The starting design was a 94-residue helical minibinder that lay across the strands and loops of UPF0457 protein BC_3525 from Bacillus cereus. Its structure and all the outcomes that follow were computed, and none was measured at the bench.

Target sequence: MLGINVKKTNEELIISWQLAEITIPLRDVIEVTEDATYAGVEEVDVIRIGTAYGTTDRILIKTVKQNYVLFTTNKVAILNAIHA

Starting design: DIIIPTKEERLIFMEIFNSFVMNFKYNPKATEQWKNIKFPKKMIKVMLVLTDKIRKELKYKRKTKKDKKYYSMVIKAAYKFKELLKYLLKKANQ

The two are predicted to dock like this:
Amino acid sequence: MLGINVKKTNEELIISWQLAEITIPLRDVIEVTEDATYAGVEEVDVIRIGTAYGTTDRILIKTVKQNYVLFTTNKVAILNAIHA
Amino acid sequence: DIIIPTKEERLIFMEIFNSFVMNFKYNPKATEQWKNIKFPKKMIKVMLVLTDKIRKELKYKRKTKKDKKYYSMVIKAAYKFKELLKYLLKKANQ
């Protein structure tokens, strides 16, 4: 599927979207939140993955190197993968 | 070496390019971090070809005065995207 998919290994989060792959070491992850309307996103250096149009869910992944916002319609599956 | 993008590759490019433009519009600094995103080498080459084509189209559209400020921003984003793709291709060749 070409939507956002997240997998967790013993050492990494692997985010896949449109043949793009982002690998985040688990030790770099600071926080994962479901703040769909986080007002401070503009002040945080954030990579937005996906498209805001047609999506209802926002997942913020804070890391020591780079923060990511995932625009998705399937936050439950993604959060389940992260917390597995 | 002639690259003819498939229909699927063109659709993928448009999704990625539109996302890059959105990121550039909100925070141009954040687009520097796209250097950490991995793409298949062939797709990087495809996107280089398509970025060159869309830059020419955007420059033509800007001259026709539809929304000069908007097209100038997208052209600048496309230039940044081309710089990113060159970096990613060099990295993939190592």
């Amino acid at each position: 599927m070409l939507g956002i998919n997240v997998k967790k290994t013993n050492e990494e989060l692997i985010i896949s979207w449109q043949l793009a792959e982002i690998t985040i070491p688990l030790r770099d992850v600071i926080e994962v939140t479901e703040d769909a309307t986080y007002a401070g996103v503009e002040e945080v250096d954030v990579i937005r993955i996906g498209t805001a149009y047609g999506t209802t869910d926002r997942i913020l992944i804070k890391t020591v190197k780079q923060n990511y916002v995932l625009f998705t319609t399937n936050k439950v599956a993604i959060l389940n993968a992260i917390h597995a | 070496d002639i690259i003819i993008p498939t229909k699927e590759e063109r659709l993928i490019f448009m999704e990625i390019f539109n996302s890059f433009v959105m990121n550039f519009k909100y925070n141009p600094k954040a687009t520097e971090q796209w250097k950490n995103i991995k793409f298949p080498k062939k797709m990087i080459k495809v996107m280089l070809v398509l970025t060159d084509k869309i830059r020419k189209e955007l420059k033509y559209k800007r001259k026709t005065k539809k929304d000069k400020k908007y097209y100038s921003m997208v052209i600048k984003a496309a230039y940044k995207f081309k710089e990113l793709l060159k970096y990613l291709l060099k990295k993939a060749n190592q």

On the binder's first helix, I12, E15, I16 and S19 covered the target's W17, Q18 and L19, while M22, N23 and Y26 gathered around the target's R48. From the second helix, Q33 and W34 rested on the target's I47. The loop that followed, I37 to P40, ran alongside target residues L19 to I22, and M43 of the third helix met the target's L19. All mutations were made in the binder, each set on the running best.

When S19→T and Q33→A were introduced, the predicted verdict for binding was improvement. In the first helix, T19 still packed against the target's W17, although the serine's hydrogen bond to the R48 backbone was gone. In the second, A33 touched the target's I47 and Q66 as glutamine had. The binder's W34 exchanged I47 for W17, which E15 now reached too. An added methyl beside the indole, or less bulk over I47, may have let the helices settle more closely. Both mutations were carried forward.

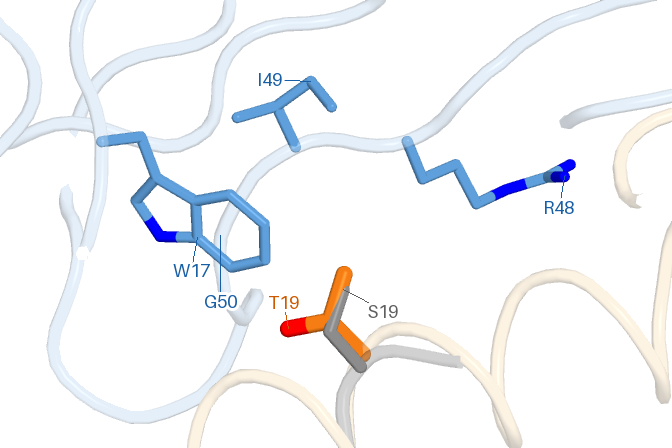
S19→T near target W17 and R48, with the old side chain in gray, the new one in orange and target residues in blue. These views use one predicted model apiece and draw its polar contacts as dashes; the discussion ignores those that don't recur across predictions.

The computed verdict on N23→D with A33→G was essentially unchanged binding. D23, in the first helix, kept the asparagine's hydrogen bond to the target's R48 backbone and added a salt bridge to its side chain. G33 only grazed I47 and Q66, while the binder's E15 formed hydrogen bonds to W17 and Q18. Polar gains may have offset lost packing, and the running best stood.

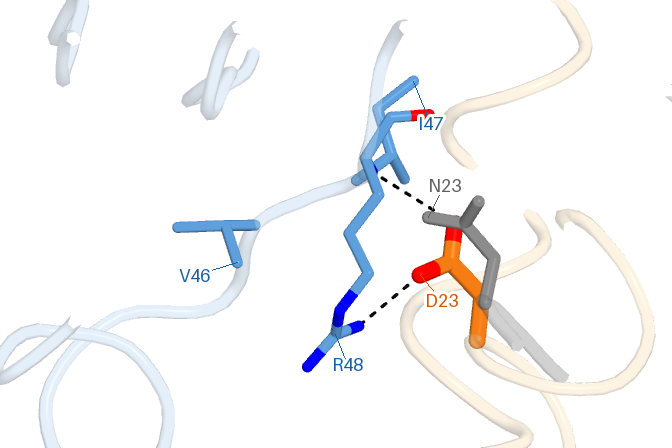
N23→D beside target V46, I47 and R48.

Modelling of N23→D with Y26→K placed the pair far below the running best. No reliable pose emerged. Since D23 had been tolerated in the previous design, suspicion fell on K26, which replaced a ring lying against the target's R48 with a positive charge likely to repel it.

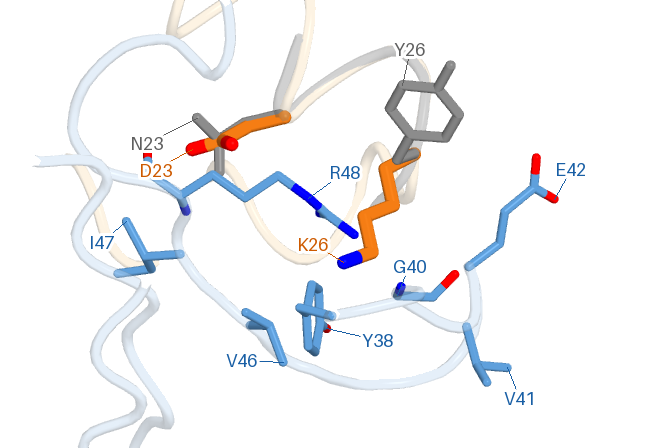
N23→D and Y26→K, laid onto the earlier pose, near target E42, V46 and R48.

If E15→I and T19→Y were made, the model suggested, binding would be severely compromised. The binder could not be placed with confidence. Both original residues had packed against the target's W17, and a tyrosine may have been too large for a space that accommodated serine or threonine. The loss of the glutamate could also have been responsible.

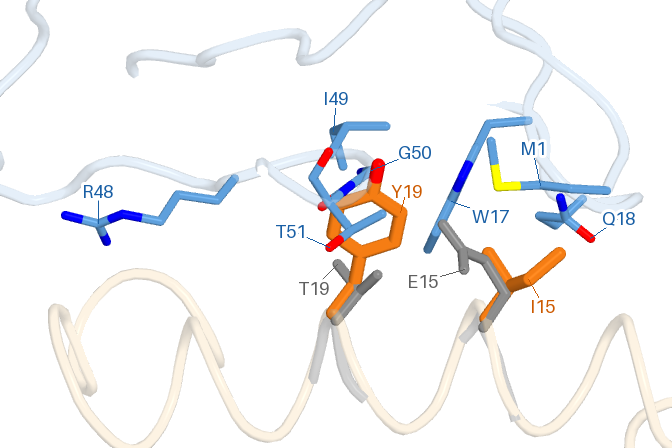
E15→I and T19→Y, laid onto the earlier pose, near target W17, Q18 and R48.

The variant with Y26→F and A30→E showed no appreciable change in predicted affinity. F26 lay against the target's R48 as tyrosine had, suggesting that the hydroxyl was dispensable. In the second helix, A30 had scarcely reached the target, whereas E30 packed on D45 and V46 and formed a salt bridge with R48. The cost of bringing a carboxylate near D45 may have cancelled that gain. Neither mutation was kept.

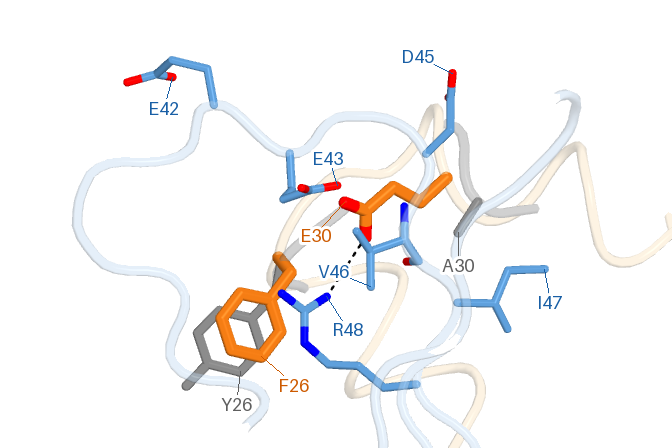
A30→E and Y26→F near target D45, V46 and R48.

As for N23→Q with A33→L, the binder was predicted to end up binding worse. Q23 made hydrogen bonds to the target backbone at V46 and R48 but gave up the asparagine's packing on R48. L33 added D45 to its contacts with I47 and Q66. The longer side chains reached more of the target, but perhaps held the helices slightly away from it.

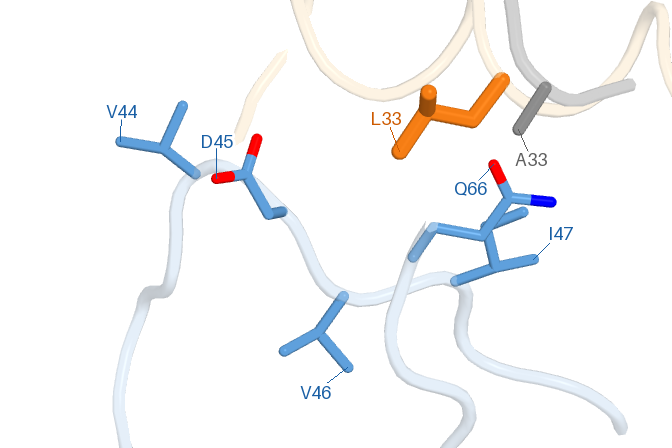
A33→L among target D45, I47 and Q66.

When E15→L, P28→A and A33→E were introduced, the expected verdict was severe impairment. L15 retained the target's Q18 but lost W17, as did the binder's W34. Position 28, early in the second helix, had no lasting contact before or after. E33 still met I47 and Q66, though it put a charge against a hydrophobic side chain. That mismatch and the loosening around W17 were both plausible causes.

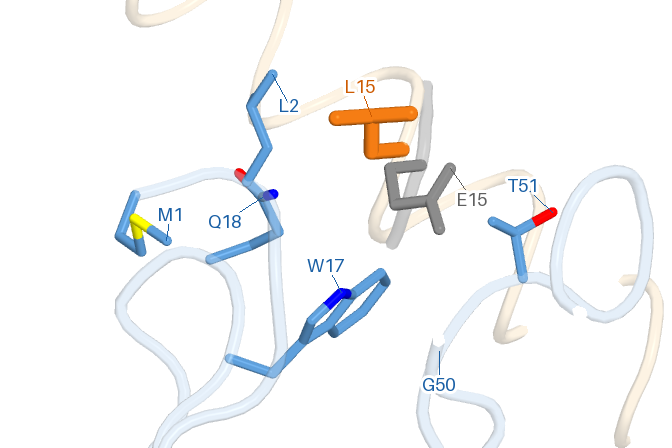
E15→L near target W17 and Q18.

The modelled verdict on A33→Y with I37→V was reduced binding. Y33 kept the target's I47 and Q66 and reached Y68, with which it formed a hydrogen bond. In the loop, V37 touched A20 and I22 as isoleucine had, but with less hydrophobic surface to offer. The binder's E15 also lost W17. Once again, a larger residue at 33 had added contacts to a design that fared worse.

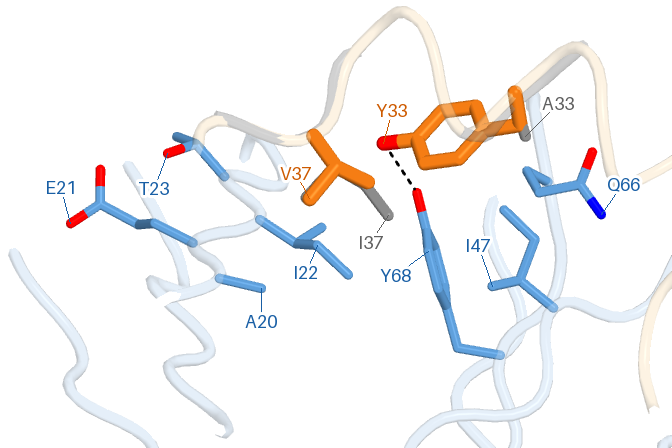
A33→Y and I37→V near target A20, I22, I47, Q66 and Y68.

Assessment of E15→A, I37→Y and P40→E put the design far below the running best in predicted binding. With no dependable pose, the cause could only be inferred. Alanine shortened the side chain facing the target's W17 and Q18, tyrosine may have crowded A20 and I22, and glutamate replaced a rigid, nonpolar proline that had rested on L19.

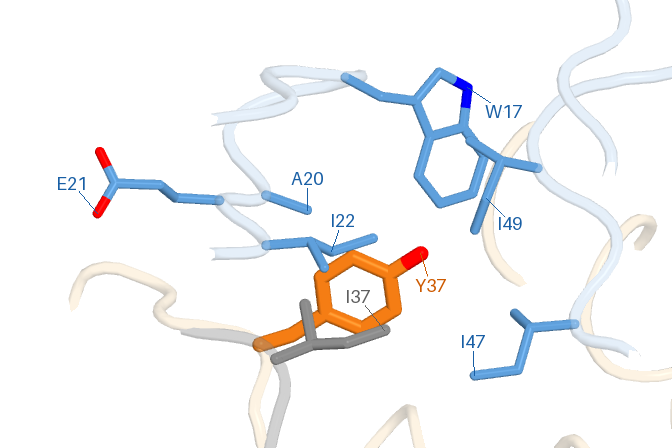
I37→Y, laid onto the earlier pose, near target W17, A20 and I22.

If E15→Y, Y26→D and F39→R were made, binding would probably be greatly weakened, according to the model. The binder adopted a different pose, in which Y15 lay on the target's R48 instead of W17 and Q18. D26 made no lasting contact, despite a charge complementary to R48, and R39 lost the phenylalanine's hold on A20. Replacing these rings with charges may have removed packing that kept the binder in register.

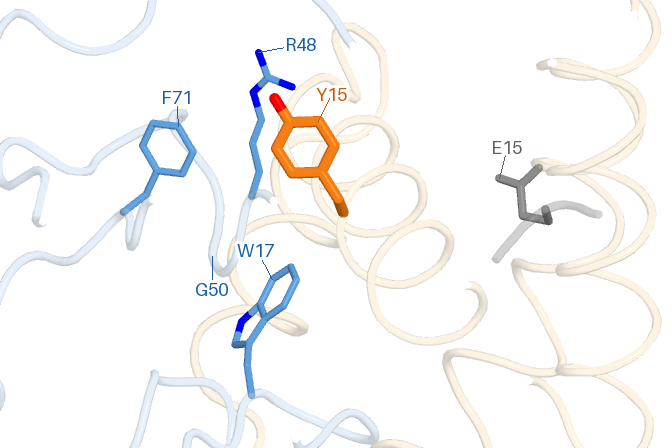
E15→Y, with the old binder laid onto the new pose, near target W17, R48 and F71.

The variant carrying K29→R, A30→G and I37→D suffered a large loss in predicted affinity. Its position on the target was uncertain. K29 and A30 had only brushed the region around the target's D45, but I37 had packed on A20 and I22, where an aspartate would be costly to strip of water. Glycine may also have weakened the second helix.

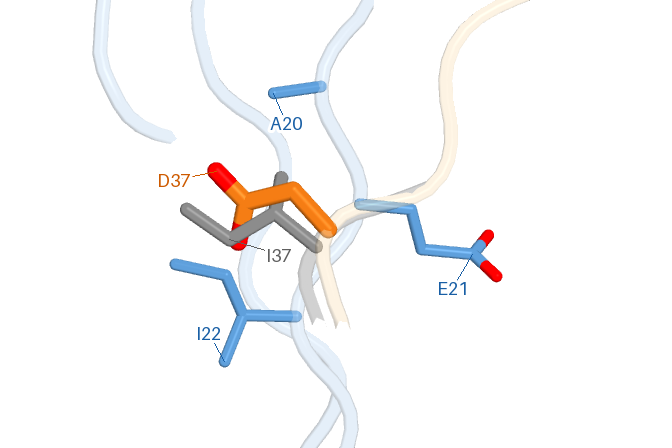
I37→D, laid onto the earlier pose, beside target A20, E21 and I22.

As for A33→K, I37→D and F39→W, the binder was expected to bind far worse. Again no convincing complex formed. The aspartate shared with the previous design was a natural suspect, although lysine over the target's I47 and a bulkier ring against A20 offered other explanations.

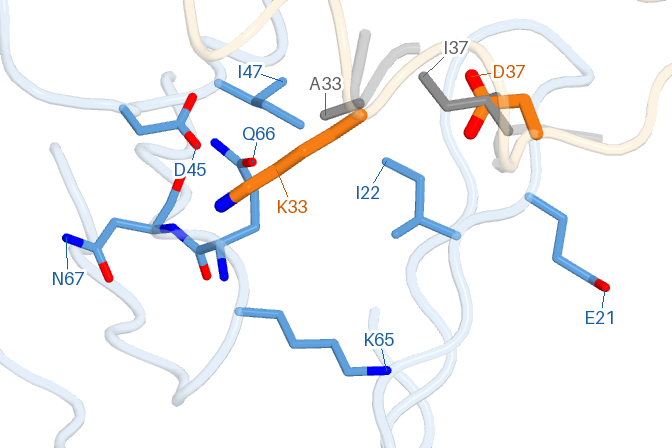
I37→D and A33→K, laid onto the earlier pose, near target I22, I47 and Q66.

When I16→V and M22→D were introduced, the computed verdict for binding was improvement. Both lay in the first helix. V16 preserved the isoleucine's packing on the target's W17 and Q18. M22 had by then only a faint contact with R48, and D22 had no steady one. The contacts did not explain the gain, though a closer fit at 16 or an acidic residue in the vicinity of R48 might have helped. This design became the running best.

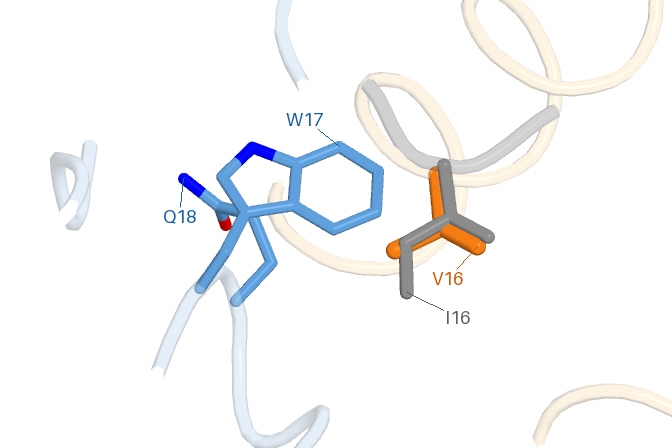
I16→V against target W17 and Q18.

The predicted verdict on E15→D with K38→S was reduced binding. D15 still packed on the target's Q18 and gained a hydrogen bond to it. In the loop, S38 preserved the backbone-to-backbone hydrogen bond with E21. The contacts thus gave little reason for the decline, but the shorter acid may have fitted less well, or the lysine's charge may have suited the nearby E21.

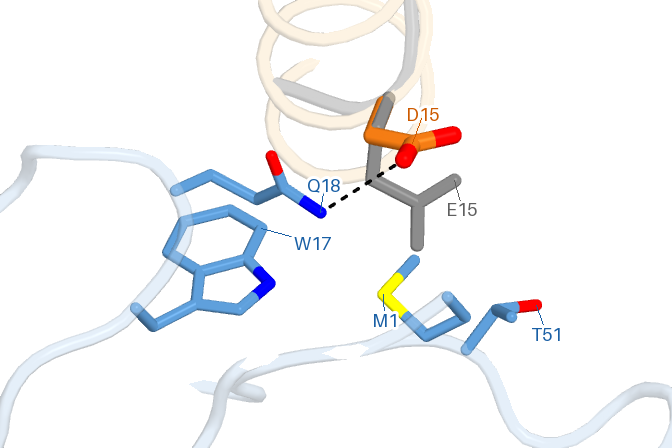
E15→D near target W17 and Q18.

Modelling of A30→L, K35→R and L88→K placed the design above the running best. Where alanine had merely brushed the target's V46 and I47, L30 packed against both and against D45, while the binder's I37 lost touch with A20. Position 35 in the second helix and position 88 in the fourth had no steady target contact before or after. Leucine filling a largely nonpolar gap was the likeliest explanation, although it was not tested alone. All three mutations were carried forward.

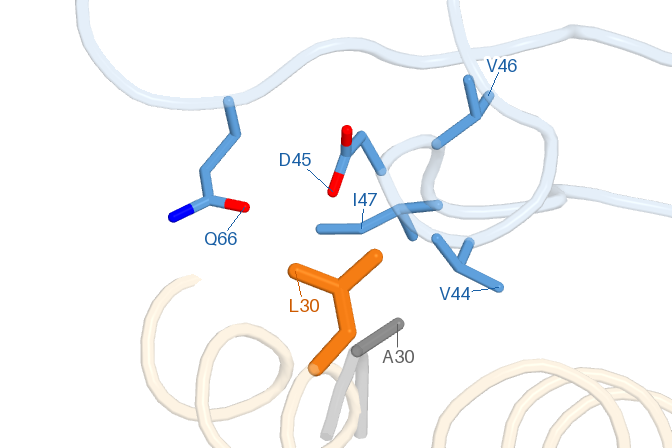
A30→L beside target D45, V46 and I47.

If I12→Y, Y26→H and W34→R were made, predicted binding would be badly compromised. No trustworthy pose was found. I12 had packed on the target's Q18 and L19, Y26 on E43 and R48, and W34 on W17. The mutations therefore disturbed widely separated supports, and exchanging tryptophan for a charge beside W17 may have been particularly costly.

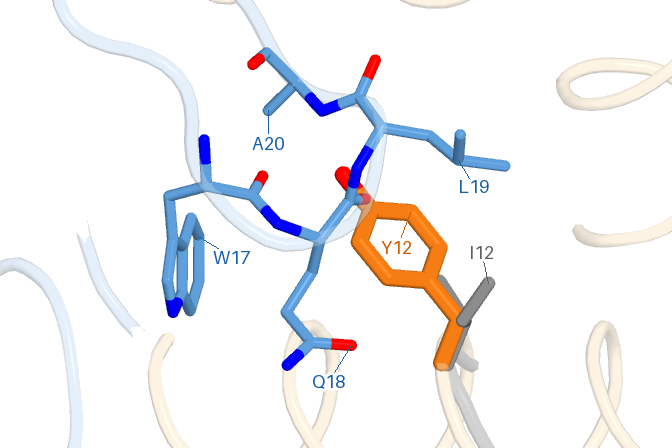
I12→Y, laid onto the earlier pose, near target Q18 and L19.

The variant with N23→V and K38→R showed a large loss in computed affinity. The model could not settle on a binding position. Arginine conserved the charge at 38 and should have been able to keep the backbone bond to the target's E21. Valine, however, could not reproduce the asparagine side chain's hydrogen bonding at R48, which made it the more probable cause.

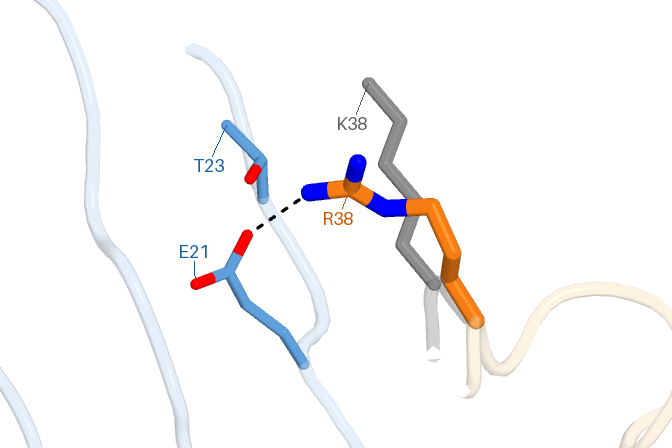
K38→R near target E21 and T23.

As for Y26→I, K38→E and F39→V, the binder ended up with weaker predicted binding. I26 kept the target's E43 and R48 and added V44, V39 still met A20, and the binder's A33 lost I47. E38 retained the backbone bond to E21 but brought a like charge close to it. That repulsion, or the loss of the aromatic rings, could have accounted for the decline.

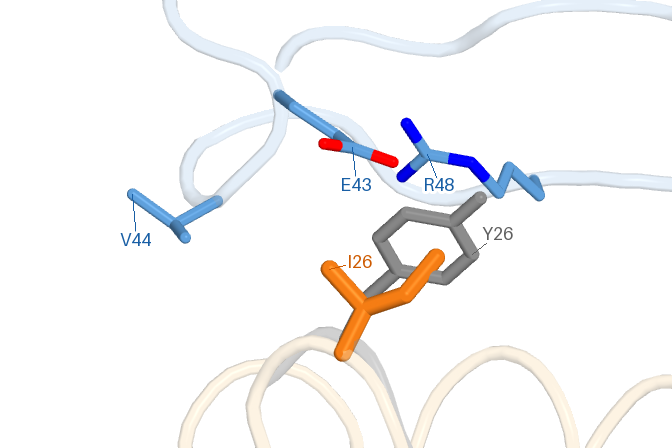
Y26→I near target E43, V44 and R48.

The best design overall combined I16→V, S19→T, M22→D, A30→L, Q33→A, K35→R and L88→K. Its interface was modelled with confidence, and its predicted binding was far better than that of the starting design.

Final design: DIIIPTKEERLIFMEVFNTFVDNFKYNPKLTEAWRNIKFPKKMIKVMLVLTDKIRKELKYKRKTKKDKKYYSMVIKAAYKFKELLKYKLKKANQ

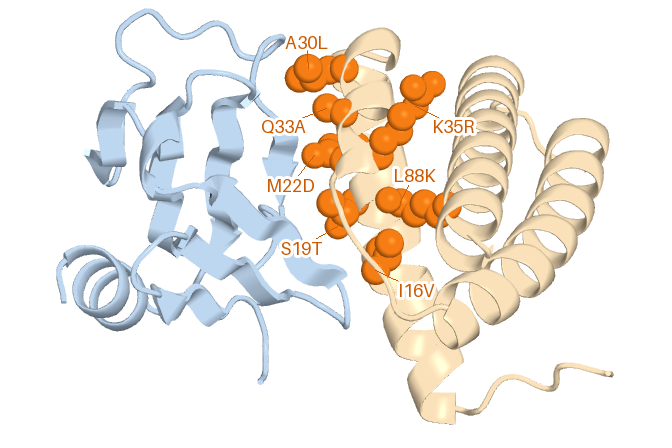
The final complex, with the target in pale blue, the binder in pale orange and the side chains that differ from the start as orange spheres.

Because mutations came in groups, the preferences of single positions remained inferences. Around the target's W17, Q18 and L19, the predictions favored compact, branched side chains at binder positions 12, 16 and 19, with tryptophan at 34 and P40 and M43 against L19. They also favored glutamate at 15, since every design that replaced it fared worse. Near the target's R48, they favored a short hydrogen-bonding residue at 23, asparagine or aspartate, and tyrosine or phenylalanine at 26, beside the bond from N27 to the V44 backbone. Over target residues D45 to I47, the preferred arrangement was leucine at 30 with a small residue at 33. Along target residues A20 to I22, it was isoleucine at 37 and phenylalanine at 39, flanking a lysine whose backbone paired with E21.

The predictions argued against bulk at 19 and 33, charges in place of hydrophobic contacts, and like charges beside the target's R48 or E21. Added salt bridges and hydrogen bonds brought no net gain in the designs that made them, and the target appeared chiefly to favor close packing with side chains sized to the available space.